# Nanobody substitutions against the KH domain of ribosomal protein uS3

The target is the KH type-2 domain of small ribosomal subunit protein uS3 from Desulfitobacterium hafniense: VRKFVKTKLQQAGVPKVEIERAANRVKVSIYAAKPGIVIGRGGTEVENLRKQLEAMTGKQVAVNIVEVK

The starting binder is a 124-residue nanobody: QVQLQESGGGLVQAGDSLRLSCAASGRAINAKLTGWFRQAPGKEREFVAGIDWRGLISHYADFVKGRFTISRDNVKNTVYLQMNSLKPEDTAVYYCAAKDTRDGWDDEGEYDYWGQGTQVTVSS

Co-folded model of the target and the binder:
Amino acid sequence: VRKFVKTKLQQAGVPKVEIERAANRVKVSIYAAKPGIVIGRGGTEVENLRKQLEAMTGKQVAVNIVEVK
Amino acid sequence: QVQLQESGGGLVQAGDSLRLSCAASGRAINAKLTGWFRQAPGKEREFVAGIDWRGLISHYADFVKGRFTISRDNVKNTVYLQMNSLKPEDTAVYYCAAKDTRDGWDDEGEYDYWGQGTQVTVSS
């Protein structure tokens, strides 16, 4: 999961990804220099990412995008 | 007409915690994003944090540094901002805002609904 997110979002400048797992939930915190690239126009990129992570983990996924400078 | 109402502000000491609430009514209940902005005296209003209508996607400004957590209760149509480890620099009027689209999280000009603001004052 961590490597997948970093590879996919390399252009957004993602120095750190944190993953918190629970029985039916996963929370993925994405630290990004360029949050707009992670989110995408119309919010479509972050929603597509969330769905991909749900497919990979079999759990409900929440995504936190944390801006870094 | 006011469709977002903030509460929970106040005067606290550095290091304290506060929880702000933003209750939505009317058309604001169906907004896609809800966010918090803040404005200190003499400064421009700045984005603090936002959350989508499902509570599944959240976004935080850099200065938050893990101290604040945004969350929502869709039964109560209320969004919360838990503010921990408060600093004097966090002193500002905090505004709840909401918008009908799923991007432009930190662009105050794209938000359609605004609350009246709640004052947070952090003394040293």

The site combines a strand, target Q60 to E67, with helical residues P35, I39, V46, E47 and R50 and a loop around G42. Binder L56 and S58 in CDR2, with framework Y60, pair with that strand through backbone hydrogen bonds, while CDR3 reaches target I39 and G42.

Numbering is sequential along each chain and follows no antibody scheme. All structures and binding effects are computed estimates, not measurements. Each mutant is built on, and compared with, the best design so far, called the working design.

## L56V and H59F

Our model estimates that L56V with H59F improves binding. The shorter binder V56 loses target Q60 but still rests against R50 and keeps its backbone bond to V63. Binder F59 covers target P35 and I65 as histidine does, without the hydrogen bond to the I65 backbone. A nonpolar ring may suit that patch better, though neither substitution is tested alone. Both enter the working design.

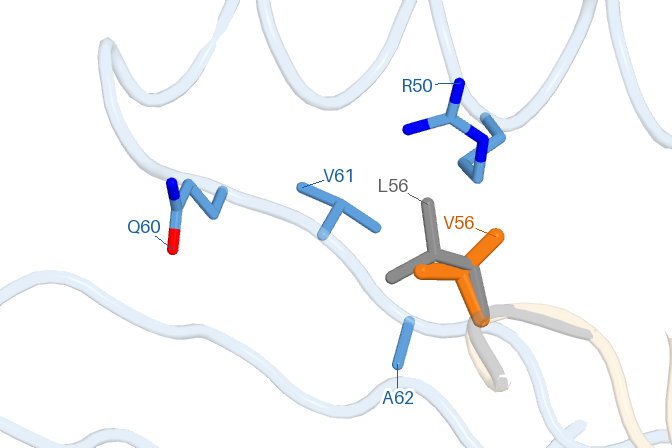
Binder L56V beside target R50, Q60, V61 and A62, with the old side chain gray, the new one orange and target residues blue. The close-ups each come from a single predicted structure, whose polar contacts are dashed; the text follows the consensus of the predictions, so the two can differ.

## S58T and R102A

The S58T/R102A mutant is likely to bind far less avidly than the working design. Binder T58 keeps the backbone bonds to target V63 and I65 and adds a hydrogen bond to N64, while binder F59 gains target I39. Binder R102 only grazes target I39, G42, G43 and E47, and alanine grazes just the glycines. These small changes do not explain so large a drop, and neither substitution is kept.

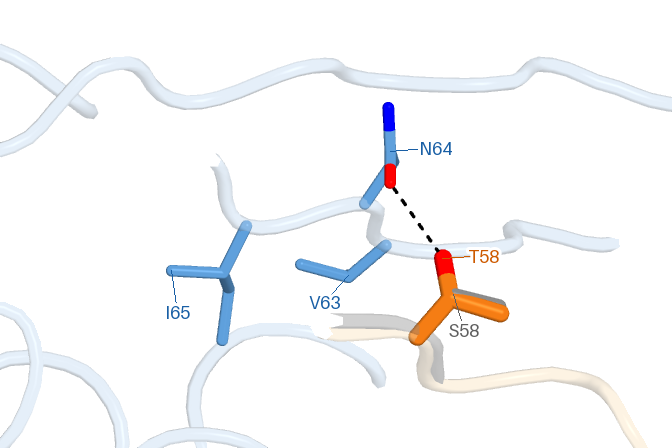
Binder S58T beside target V63, N64 and I65.

## I57W and R102N

What I57W with R102N does, in the prediction, is sharply reduce binding. Beforehand, binder I57 sits against target V46 and binder R102 skims the G42 loop. The mutant cannot be placed reliably, so its contacts are unknown. Tryptophan may be too bulky here, but R102N could also contribute.

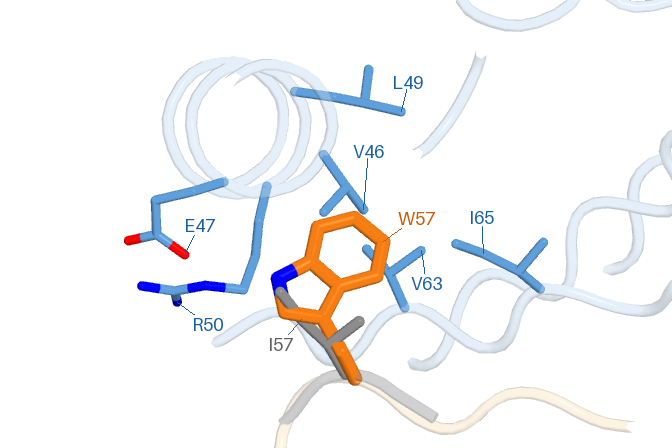
Binder I57W, laid onto the earlier design's pose, among target V46, E47, L49, R50, V63 and I65.

## R54Q

The R54Q substitution severely compromises predicted affinity. Binder R54 in CDR2 forms a salt bridge with target E47, and with neutral glutamine the model finds no dependable binding arrangement. The charge pair probably outweighs any repulsion from nearby target R50. Arginine stays.

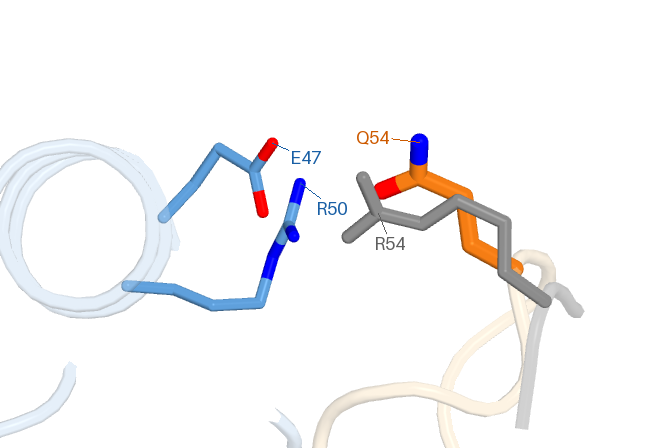
Binder R54Q with target E47 and R50.

## F59L

F59L is a predicted gain for binding. Binder L59 touches the same target residues as phenylalanine, P35 and I65, so the partners alone do not explain it. A smaller, branched side chain may fit this nonpolar patch more comfortably than a flat ring. L59 joins V56 in the working design.

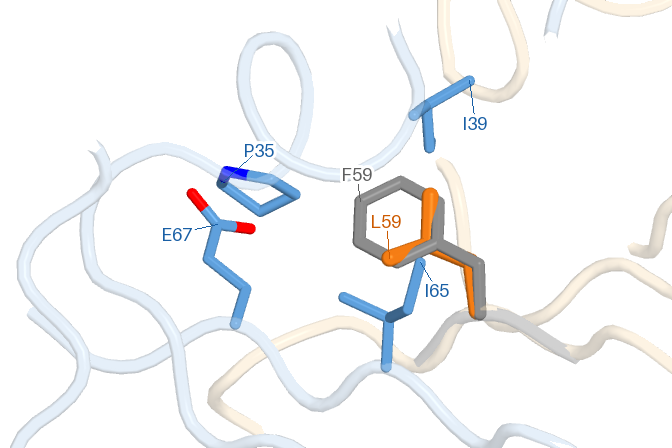
Binder F59L beside target P35, I39, I65 and E67.

## I57L and R102N

Our model estimates that I57L with R102N greatly diminishes binding. Binder L57 keeps target V46 and adds V63. In CDR3, N102 replaces arginine's glancing contacts with a backbone bond to target G43, while binder D103 loses its hydrogen bond to the target G42 backbone. That loss may outweigh the additions, although the two substitutions cannot be separated.

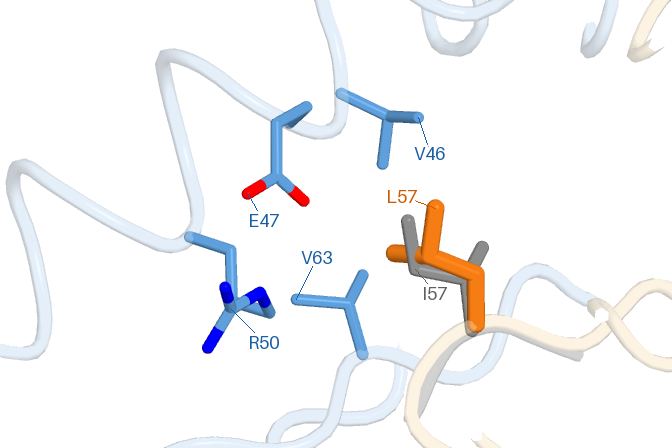
Binder I57L among target V46, E47, R50 and V63.

## V56D

The V56D mutant is expected to bind much less avidly than the working design. Binder D56 retains the contact with target R50 and the backbone bond to V63, and even adds a salt bridge to R50. Stripping water from a carboxylate beside the paired strands plausibly costs more than the new charge pair returns.

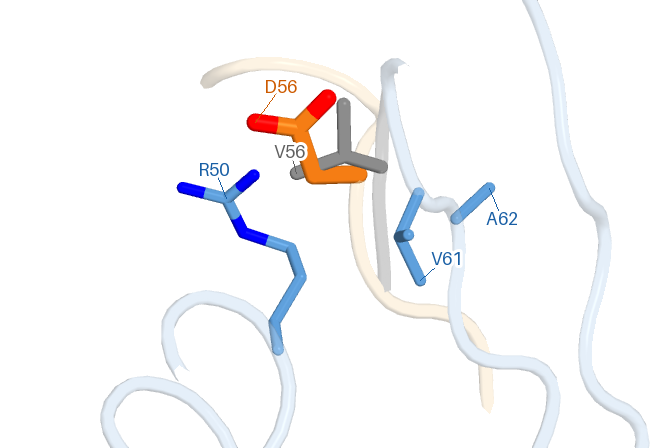
Binder V56D beside target R50, V61 and A62.

## R54Y and D103W

The modelled effect of R54Y with D103W is a large reduction in binding. Binder Y54 gives up the salt bridge to target E47 and finds no stable partner. Binder W103 still lies against target G42 but lacks aspartate's hydrogen bond to its backbone. Either loss could matter, and the first agrees with the R54Q result.

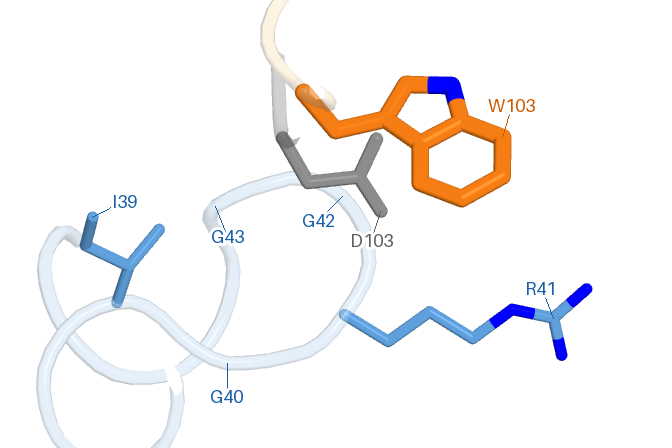
Binder D103W beside target I39, G40, R41, G42 and G43.

## V56G and S58T

Together, V56G and S58T badly compromise predicted affinity. In the working design both positions pair with the target strand, and binder V56 leans on target R50. The mutant has no trustworthy placement. Glycine removes the side chain and loosens the backbone, which may undermine strand pairing, though it is not tested alone.

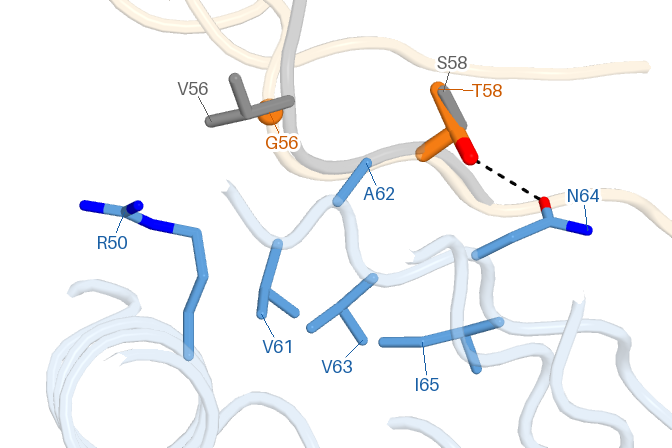
Binder V56G and S58T with target R50 and V61 through I65.

## V56M and S58T

V56M with S58T is a computed gain for binding. The long, flexible binder M56 reaches target Q60 as well as R50. Binder T58 adds a hydrogen bond to target N64, and both positions keep their backbone pairing. Since T58 also accompanies G56 in the previous mutant, the residue at 56 evidently matters, but threonine's own share is unknown. The working design now carries M56, T58 and L59.

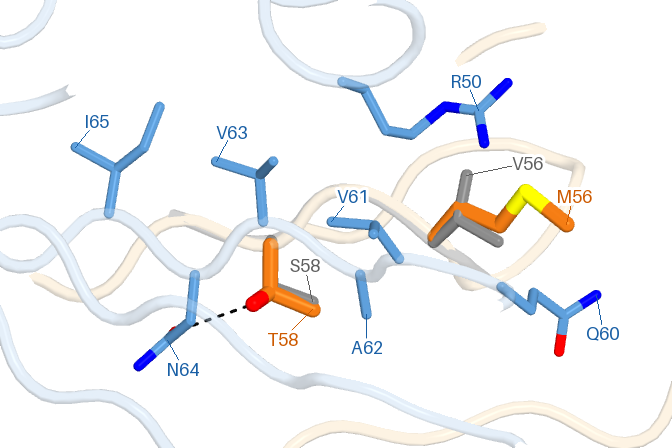
Binder V56M and S58T with target R50 and Q60 through I65.

## I57T and D103I

Our model estimates that I57T with D103I weakens binding drastically, and it settles on no reliable complex. Threonine puts a hydroxyl where binder I57 meets nonpolar target V46. Isoleucine at 103 cannot make aspartate's side-chain hydrogen bond to target G42. Either mismatch could be responsible.

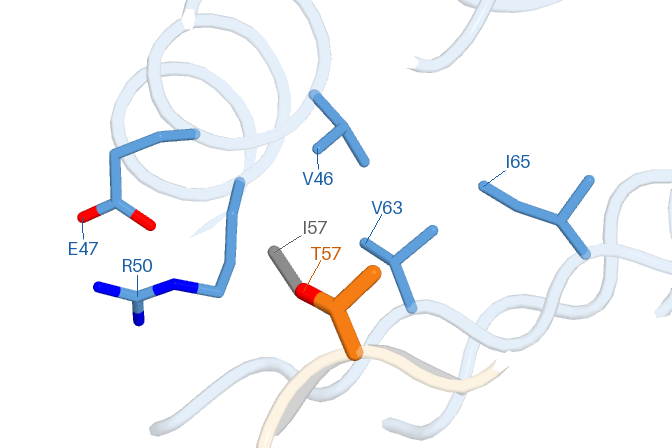
Binder I57T among target V46, E47, R50, V63 and I65.

## M56L and W105R

The M56L/W105R mutant is likely to bind far more weakly than the working design. Binder L56 keeps methionine's partners, but R105 loses tryptophan's contact with target I39 and makes no lasting replacement. Binder L59 shifts from target P35 to I39, and binder R102 gains a salt bridge to target E47. Losing the aromatic cover over I39 is a plausible cause, though M56L may share the cost.

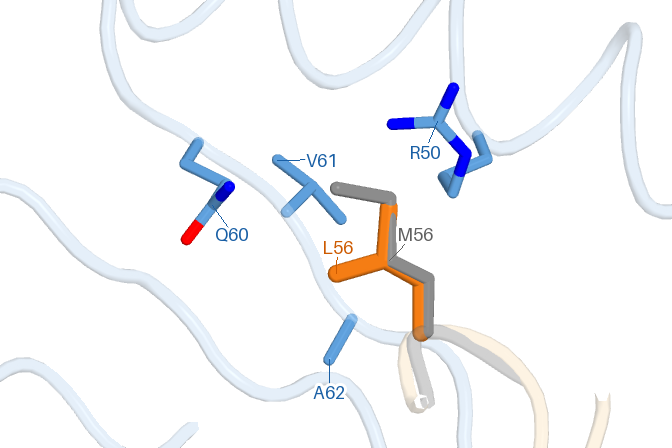
Binder M56L beside target R50, Q60, V61 and A62.

## M56L and L59M

What M56L with L59M is predicted to do is reduce binding. This time binder L56 loses target Q60 while keeping R50 and the backbone bond to V63. Binder M59 meets target P35 and I65 just as leucine does. The decline may reflect shorter reach at 56, poorer fit at 59, or both.

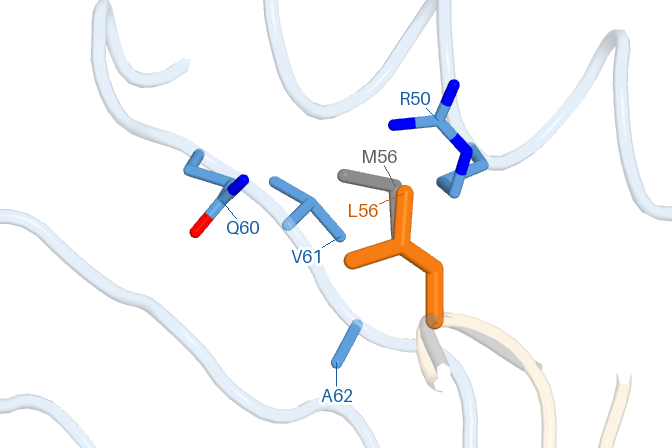
Binder M56L with target R50, Q60, V61 and A62.

## T58A and R102A

The T58A and R102A substitutions lower the expected affinity. Binder A58 preserves the backbone pairing with target V63 and I65 but has no hydroxyl for N64. Binder A102 exchanges arginine's faint contacts for a backbone bond to target G43, which apparently does not compensate. T58 and R102 stay.

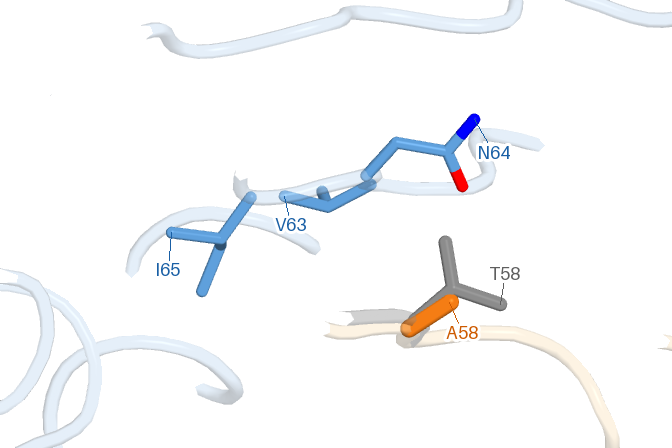
Binder T58A beside target V63, N64 and I65.

## W53S and L59H

W53S with L59H is a heavy predicted loss for binding. Binder H59 keeps target P35 and I65 and regains its hydrogen bond to the I65 backbone, but returns a polar ring to a nonpolar patch. Neither tryptophan nor serine at binder position 53 holds a consistent target contact. Any effect there is presumably indirect, perhaps through the shape of CDR2.

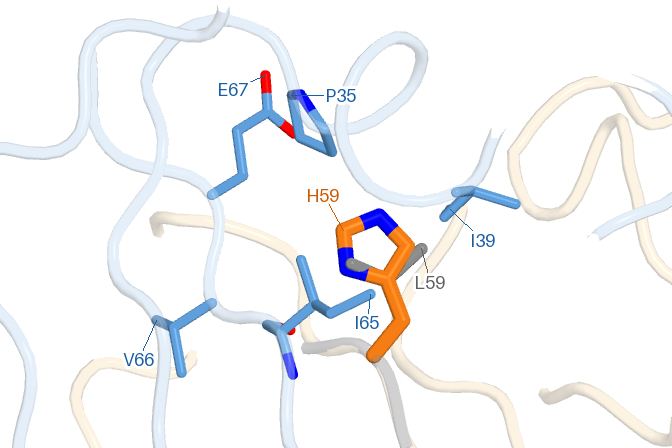
Binder L59H beside target P35, I39, I65, V66 and E67.

## T58V and D103N

Our model estimates that T58V with D103N strongly diminishes binding. Binder V58 keeps the strand pairing but touches target N64 without hydrogen bonding to it. Binder N103 still bonds to the target G42 backbone, yet loses aspartate's close packing there along with its charge. The missing hydroxyl, the altered loop contact or both may account for the drop.

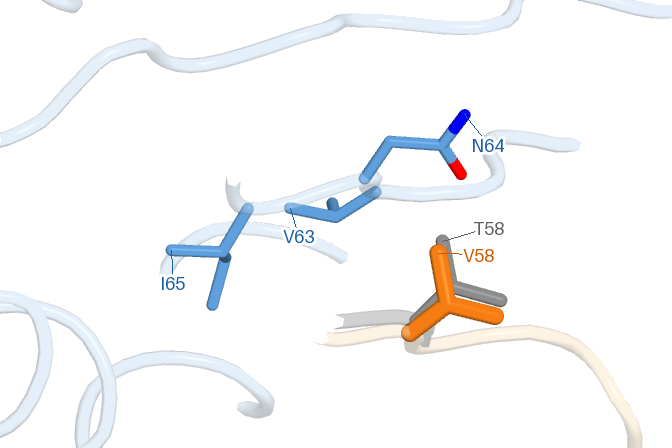
Binder T58V beside target V63, N64 and I65.

## The final design: L56M, S58T and H59L

The best design is the one reached with V56M and S58T: QVQLQESGGGLVQAGDSLRLSCAASGRAINAKLTGWFRQAPGKEREFVAGIDWRGMITLYADFVKGRFTISRDNVKNTVYLQMNSLKPEDTAVYYCAAKDTRDGWDDEGEYDYWGQGTQVTVSS

It differs from the start by L56M, S58T and H59L, all in CDR2. It is predicted to bind far better than the starting nanobody, and its interface is modelled with confidence.

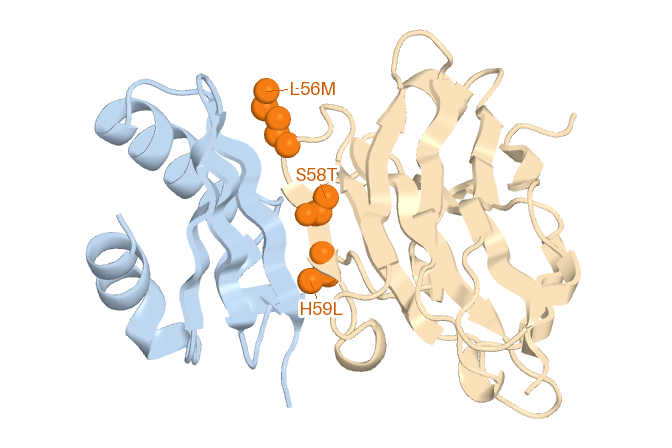
The final complex, with the target pale blue, the binder pale orange and side chains that differ from the start as orange spheres.

## What this target wants

The predictions favor a binder that pairs its backbone with target V63, I65 and E67 through positions 56, 58 and 60. Along that strand, the favored combination is methionine at 56 against target R50 and Q60, threonine at 58 bonding to N64, and leucine at 59 on P35 and I65.

Around it, they favor keeping binder R54 for target E47, I57 for V46, D103 for the G42 backbone and W105 for I39. Of these, only R54 is tested alone. Binder Y60 and D62 also touch the target but are never varied. Binder W53 and R102 make little or no contact, yet every paired substitution that replaces either fares worse.

The predictions argue against neutralizing position 54 or placing aspartate at 56 and, less directly, against glycine at 56 and bulky or polar residues at 57. An added salt bridge or hydrogen bond is not enough reason to keep a substitution, since several mutants gain one and are still predicted to bind much more weakly.